A small helical protein offers a binder little surface to hold, and at this site nonpolar side chains lie among charged and polar ones. A binder has to bury the first kind without stripping water from the others and leaving them unpaired. Here the target is an XRE family transcriptional regulator from Alphaproteobacteria, and the binder is a nanobody. All structures and changes in binding are computed, not measured.

Target sequence: MLLRDIERFLRQTDMPWTKFGRLAAQDPRFVADLRNGRVPRGDTAARVERFMQTYLTGAGENRHAV

Starting nanobody: QVQLVETGGGLVQPGGSLRLSCTASGFNFDDHMMNWVRQAPGKGLEWLSGIIYLFNRKYYADSVKGRFTISRDNAKNTLYLQMNSLQPDDTAVYFCAKPRKGIVGPHWTLDAFDYWGQGTQVTVSS

Predicted complex (target, then binder):
Amino acid sequence: MLLRDIERFLRQTDMPWTKFGRLAAQDPRFVADLRNGRVPRGDTAARVERFMQTYLTGAGENRHAV
Amino acid sequence: QVQLVETGGGLVQPGGSLRLSCTASGFNFDDHMMNWVRQAPGKGLEWLSGIIYLFNRKYYADSVKGRFTISRDNAKNTLYLQMNSLQPDDTAVYFCAKPRKGIVGPHWTLDAFDYWGQGTQVTVSS
């Protein structure tokens, strides 16, 4: 479900889970709270899903290095 | 320990089709973007396509969009490239390539790829 998708995202992107929480949910404990069984509100879950999808389109990726 | 082995190349007539395979070992296949790159005779490397497991995201260079289809079978640690409507200028050695962990999306450079297979030759000729 959402947590499974997040865990996969973290492995694929090598993003620290605290950074993910800060960027996706404005809460650096968000991932830890989900791992401990907290159920997010639907609007928060939708916002976090949109963050992951947007990241994967490359909007946040910078490839200008040589 | 990391190994990438391409198969499925060969000689095909213009308009024909081929399916390439790349069998991977020595790393967590599911956690990495996997890519196809080719090198035509006397030319440089050209990135063609990439795929990540999450949300089944696929990326294509404009030169192959609509003709080539990338896919993966994570249970078999295998990457595929279905190539249709092949033309003589598709003649090249085709490589499977793995980037560093964390590389996703369409915005990277070839120096991000840390392991390459030995390649498989595709020749399109009448």

Residues are numbered sequentially along each chain, not by an antibody scheme. Each variant is compared with its parent, the best design so far.

The first variant changes I to R at position 103 in CDR3, where the isoleucine only grazes target Q12. The mutation makes predicted binding weaker, and no reliable binding pose emerges. So slight a contact does not explain the loss.

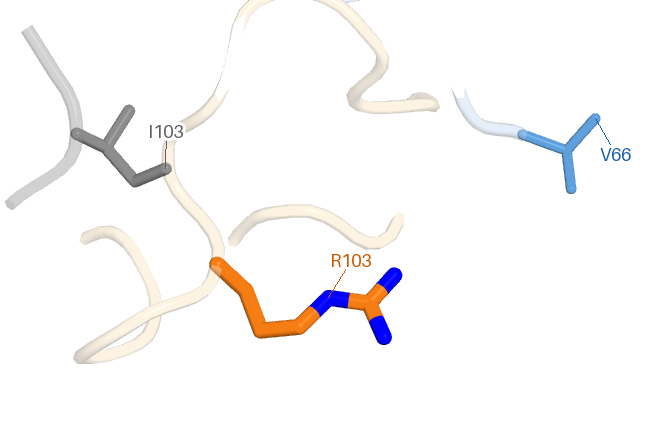
I to R at position 103 near target V66, with the old side chain gray, the new one orange and the target blue. The close-ups each come from a single predicted structure, whose polar contacts are dashed; some don't hold up in repeat predictions, and the text doesn't count them.

Next door, binder G102 makes a backbone-to-backbone hydrogen bond with target Q12. The variant with G to D at position 102 is predicted to bind worse than the parent. Its pose is uncertain, but aspartate probably crowds this close approach and may be repelled by target D14.

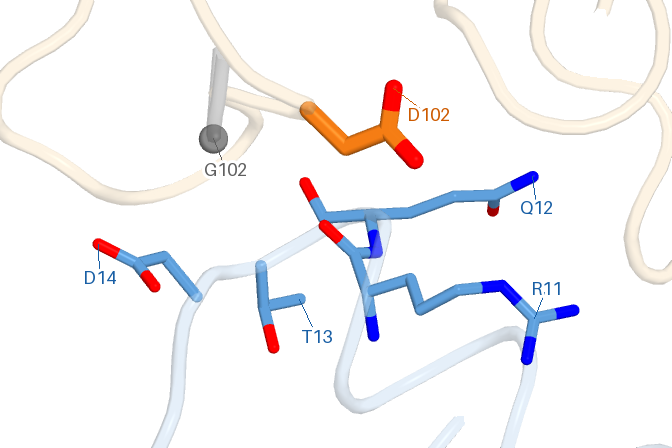
G to D at position 102, with target R11, Q12, T13 and D14.

In CDR2, I to E at position 52 replaces a side chain that rests on target L56. The computed verdict is detrimental, with no dependable model of the complex. Burying a carboxylate against leucine would cost hydration and offer no polar partner in return.

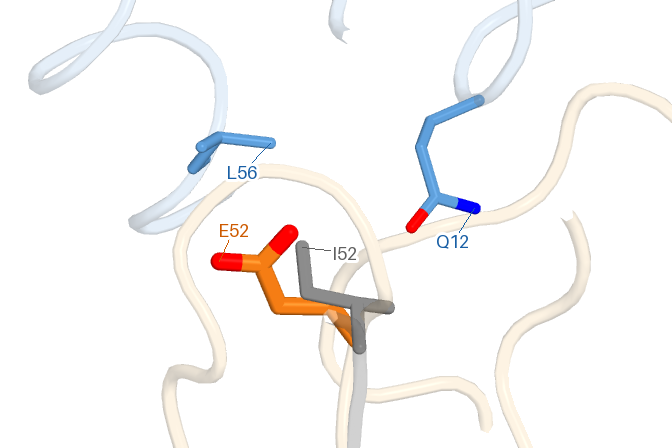
I to E at position 52, with target Q12 and L56.

Two CDR3 mutations come together: H to S at position 107 and D to R at position 111. The histidine brushes target G58, and the aspartate has no steady partner on the target. After both, the predicted affinity is about the same. Neither new residue holds a target contact, which may explain the tolerance, and the parent is kept.

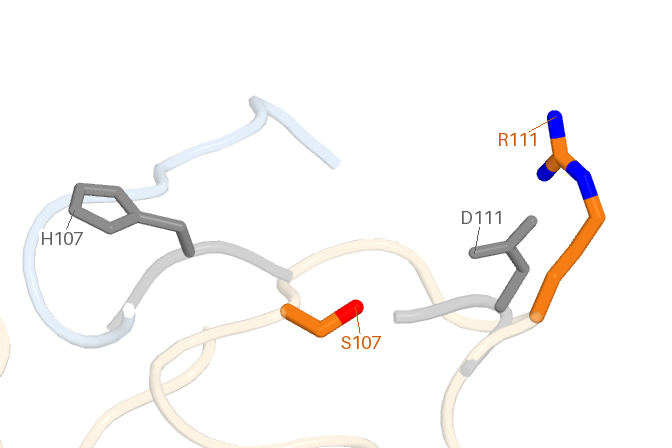
H to S at position 107 and D to R at position 111.

Binder Y59, in CDR2, hydrogen-bonds to the backbone of target L56. The predicted effect of Y to V at position 59 is to reduce binding. The variant cannot be placed with confidence; valine lacks both the hydroxyl and the ring, so either loss could be responsible.

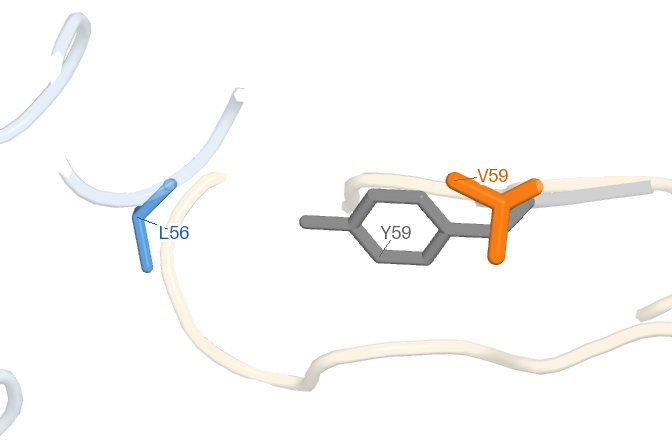
Y to V at position 59, with target L56.

Y to F at position 59 removes only the hydroxyl that bonds to target L56. This makes predicted binding essentially no different. Phenylalanine lies against target T57, suggesting that the ring matters more than the hydrogen bond, or that new packing compensates. Tyrosine stays in the parent.

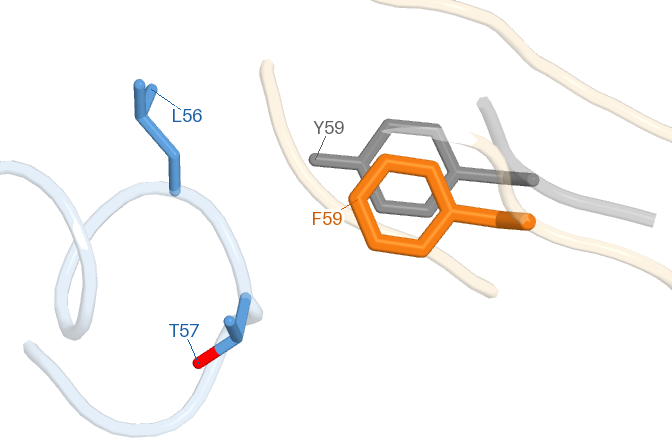
Y to F at position 59, with target L56 and T57.

In CDR3, V104 nestles among target Q12, T13, Y55 and L56. Compared with the parent, the variant with V to R at position 104 is computed to bind worse. It finds no convincing pose, probably because a long, charged side chain fits poorly in this partly nonpolar hollow.

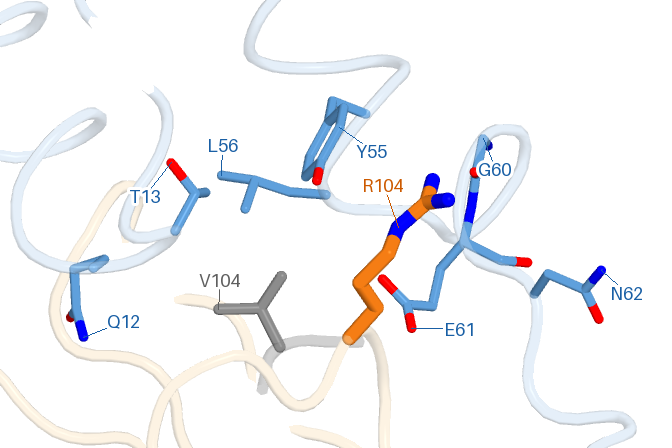
V to R at position 104, with target residues including Q12, T13, Y55 and L56.

K to W at position 101 replaces a CDR3 lysine lying against target R11 and D14. The prediction classes it as detrimental. The new contacts are unresolved, and either the bulk of the indole or the loss of positive charge near the target aspartate could be the cause.

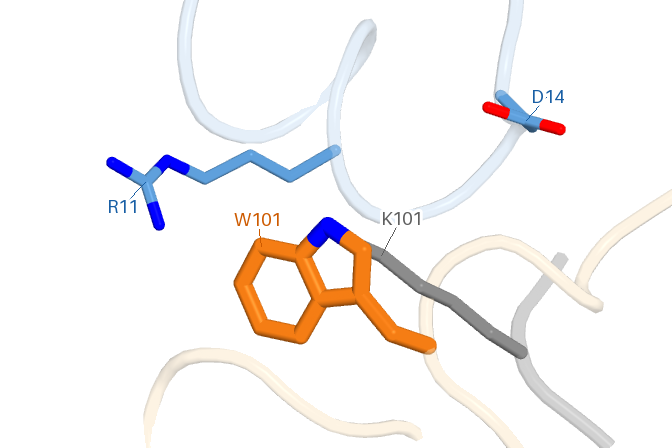
K to W at position 101, with target R11 and D14.

In CDR1, D30 lightly touches target Q12. After D to E at position 30, the modelled affinity is roughly unchanged. The longer side chain forms a salt bridge with target R8, but exposed ion pairs often do little more than repay their desolvation. The mutation is not retained.

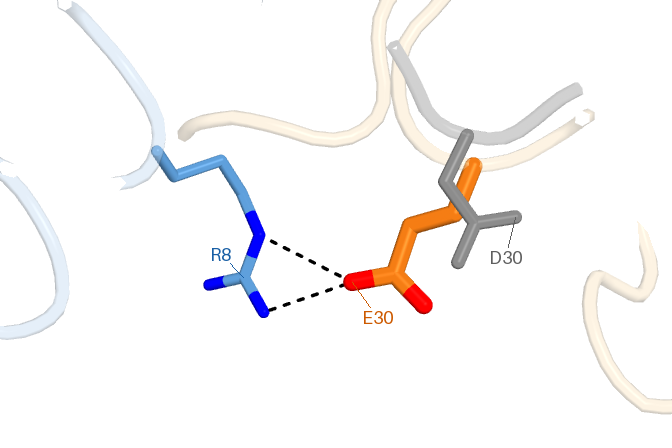
D to E at position 30, with target R8.

Binder L54, in CDR2, fits against target R8, F9 and L56. What L to W at position 54 does, in the model, is reduce binding. No trustworthy pose results. Both residues are hydrophobic, so size or shape is the likely difficulty.

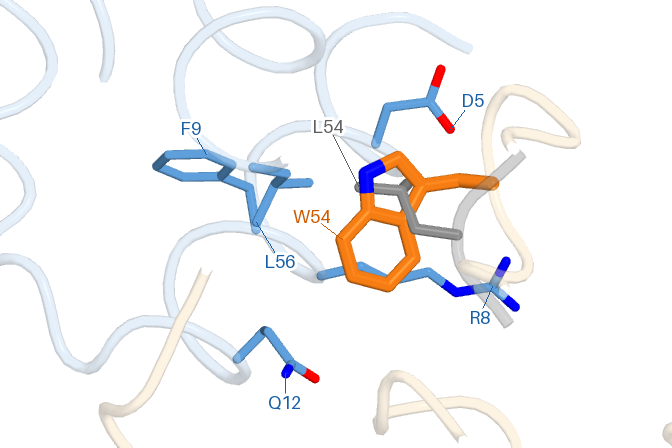
L to W at position 54, with target D5, R8, F9, Q12 and L56.

K to I at position 101 again removes the lysine beside target R11 and D14. It makes predicted binding weaker and leaves the pose uncertain. Since nonpolar residues of two different sizes both fall short, the charge or flexible reach of lysine probably matters.

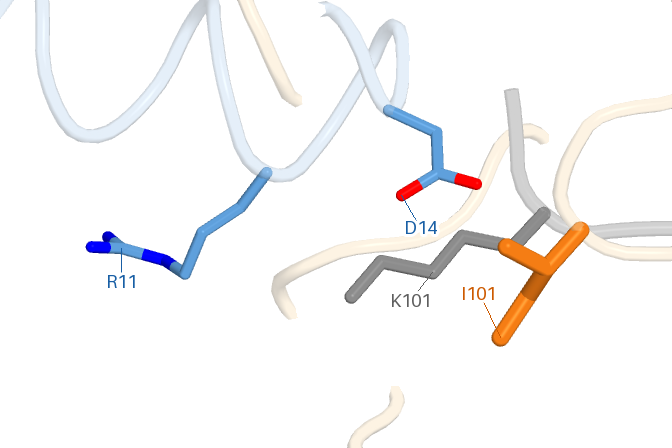
K to I at position 101, with target R11 and D14.

In CDR3, W108 has no persistent contact with the target. The variant with W to L at position 108 is predicted to bind better, and it becomes the parent. Leucine has no steady contact at this stage either, but binder Y53 gains a hydrogen bond to target R8, while binder V104 loses its packing on target L56. The benefit may be indirect, through the way the loop settles.

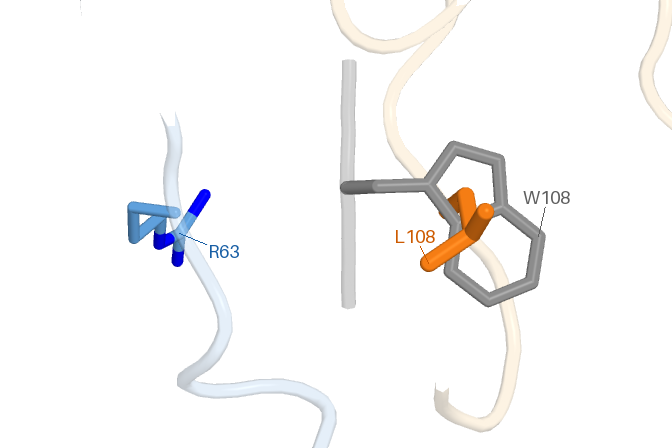
W to L at position 108, with target R63.

P to G at position 106 removes a CDR3 proline that leans on target T57. The computed verdict is inconsequential, so the parent stands. Glycine only skims target A59 and G60, which suggests that the proline's packing and rigidity are dispensable.

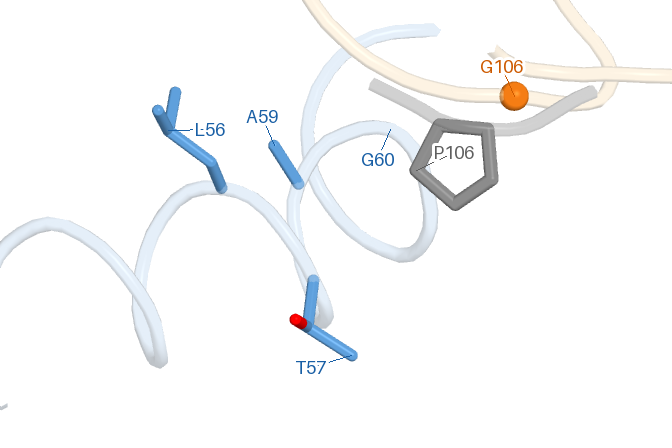
P to G at position 106, with target L56, T57, A59 and G60.

In CDR1, H32 makes marginal contact with target Q12. After H to Y at position 32, the predicted affinity is higher, and the mutation is carried forward. Tyrosine touches the same glutamine just as lightly, while binder K101 gains packing against target D14 relative to the parent. Direct contacts do not explain the result; the larger ring may help support the loops.

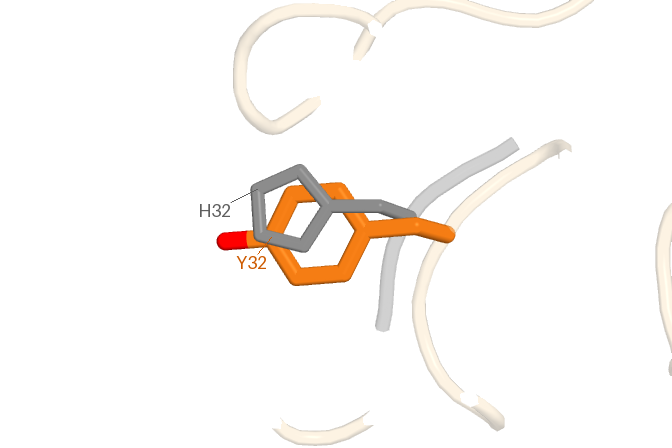
H to Y at position 32 of the nanobody.

Binder R57, in CDR2, hydrogen-bonds to target Q53 in this parent. The expected effect of R to F at position 57 is to leave binding much as it was. The ring lies across target Q53, L56 and T57, apparently trading a polar bond for packing of similar worth. Arginine is kept.

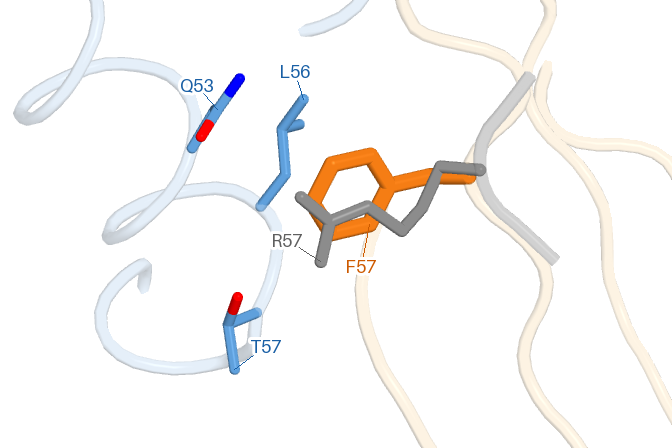
R to F at position 57, with target Q53, L56 and T57.

G to S at position 102 adds a small side chain where glycine now brushes target Q12, T13 and D14. It makes predicted binding far weaker, with no reliable pose. Neutral serine and charged aspartate both lose, so the position probably lacks room or needs a backbone conformation that favors glycine.

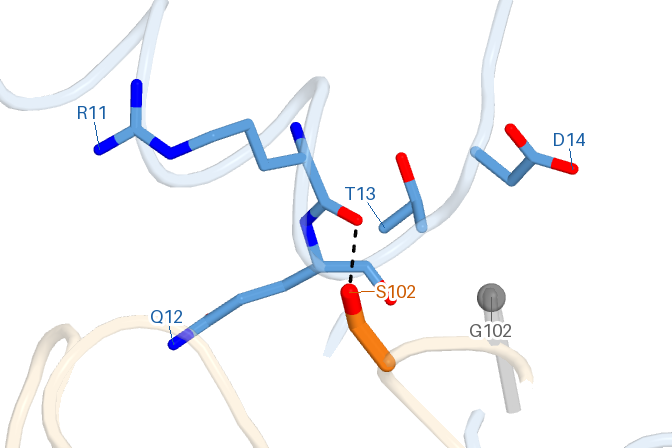
G to S at position 102, with target R11, Q12, T13 and D14.

The next variant combines F to N at position 55 with Y to H at position 59, both in CDR2. The phenylalanine covers target E49, M52, Q53 and L56, and the tyrosine bonds to the backbone of target L56. Computed binding is far worse than the parent's, and the new contacts cannot be assigned. Losing a broad nonpolar contact is a plausible cause, but neither mutation is tested alone.

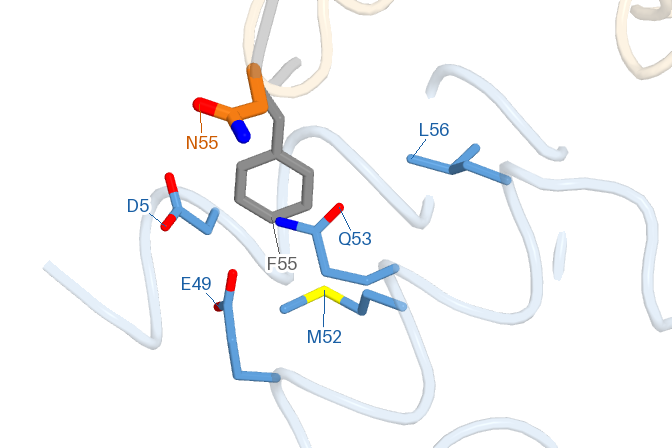
F to N at position 55, with target D5, E49, M52, Q53 and L56.

Y to L at position 59 puts an aliphatic side chain in place of the tyrosine bonded to target L56. The predicted verdict is strongly detrimental. Leucine meets target G60 instead, and binder I103 loses contact with target H64. Together with the valine and phenylalanine variants, this suggests a need for a flat, six-membered ring that hydrophobicity alone cannot meet.

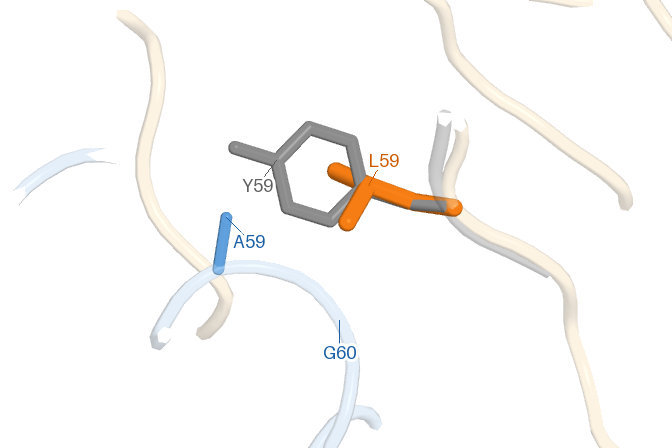
Y to L at position 59, with target A59 and G60.

In CDR3, G to Y at position 105 is paired with P to G at position 106. The original glycine has no stable target contact, and the proline now rests on target G58. After both mutations, the predicted affinity is higher, and the pair is kept. Binder Y105 lies against target H64, while binder G106 grazes target G58, N62, R63 and H64.

Elsewhere, framework W47 gains contact with target V66, and binder V104 and H107 with target Y55. Binder D30 loses a backbone hydrogen bond to target Q12, and binder I52 and I103 lose their packing on target L56 and H64, respectively. Because the mutation at 106 was neutral alone in an earlier parent, tyrosine is the likelier contributor, though it may depend on the flexibility of the new glycine.

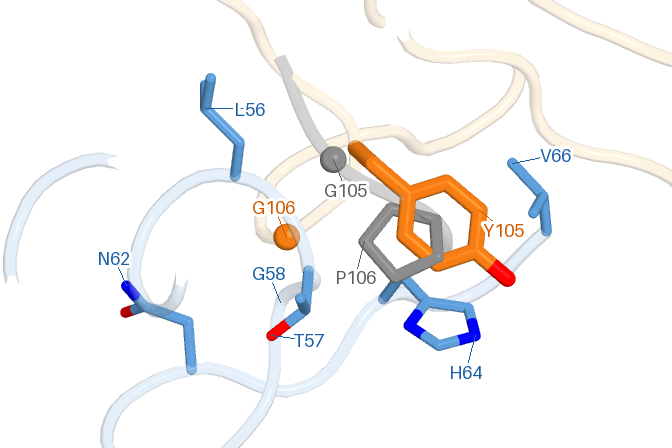
G to Y at position 105 and P to G at position 106, with target residues including G58, N62, H64 and V66.

The best design therefore carries Y32, Y105, G106 and L108. It is predicted to bind far better than the start, with moderate confidence in the modelled interface.

Final nanobody: QVQLVETGGGLVQPGGSLRLSCTASGFNFDDYMMNWVRQAPGKGLEWLSGIIYLFNRKYYADSVKGRFTISRDNAKNTLYLQMNSLQPDDTAVYFCAKPRKGIVYGHLTLDAFDYWGQGTQVTVSS

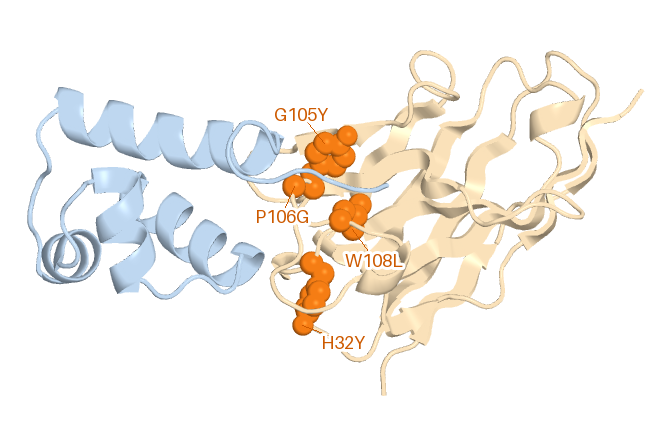
The final complex, with the target pale blue, the binder pale orange and the side chains that differ from the start as orange spheres.

For this target, the predictions favor a close nonpolar fit around its L56, supplied by binder L54, F55 and V104, with tyrosine or phenylalanine at 59 and isoleucine kept at 52 and 103. Along the polar stretch from target R11 to D14, they favor glycine at binder position 102 and lysine at 101, while binder D31 keeps a salt bridge to target R11. They also favor tyrosine at 32 and a CDR3 that engages the target's tail: in the final model, binder Y105 meets target H64, and binder L108 forms backbone hydrogen bonds with target A65 and V66. Binder positions 30, 57, 107 and 111 tolerate the substitutions tried. The changes to avoid are charge at 52, 103 or 104, a side chain at 102, extra bulk at 54, a nonpolar residue at 101, an aliphatic one at 59, and smaller polar residues at 55 and 59 together.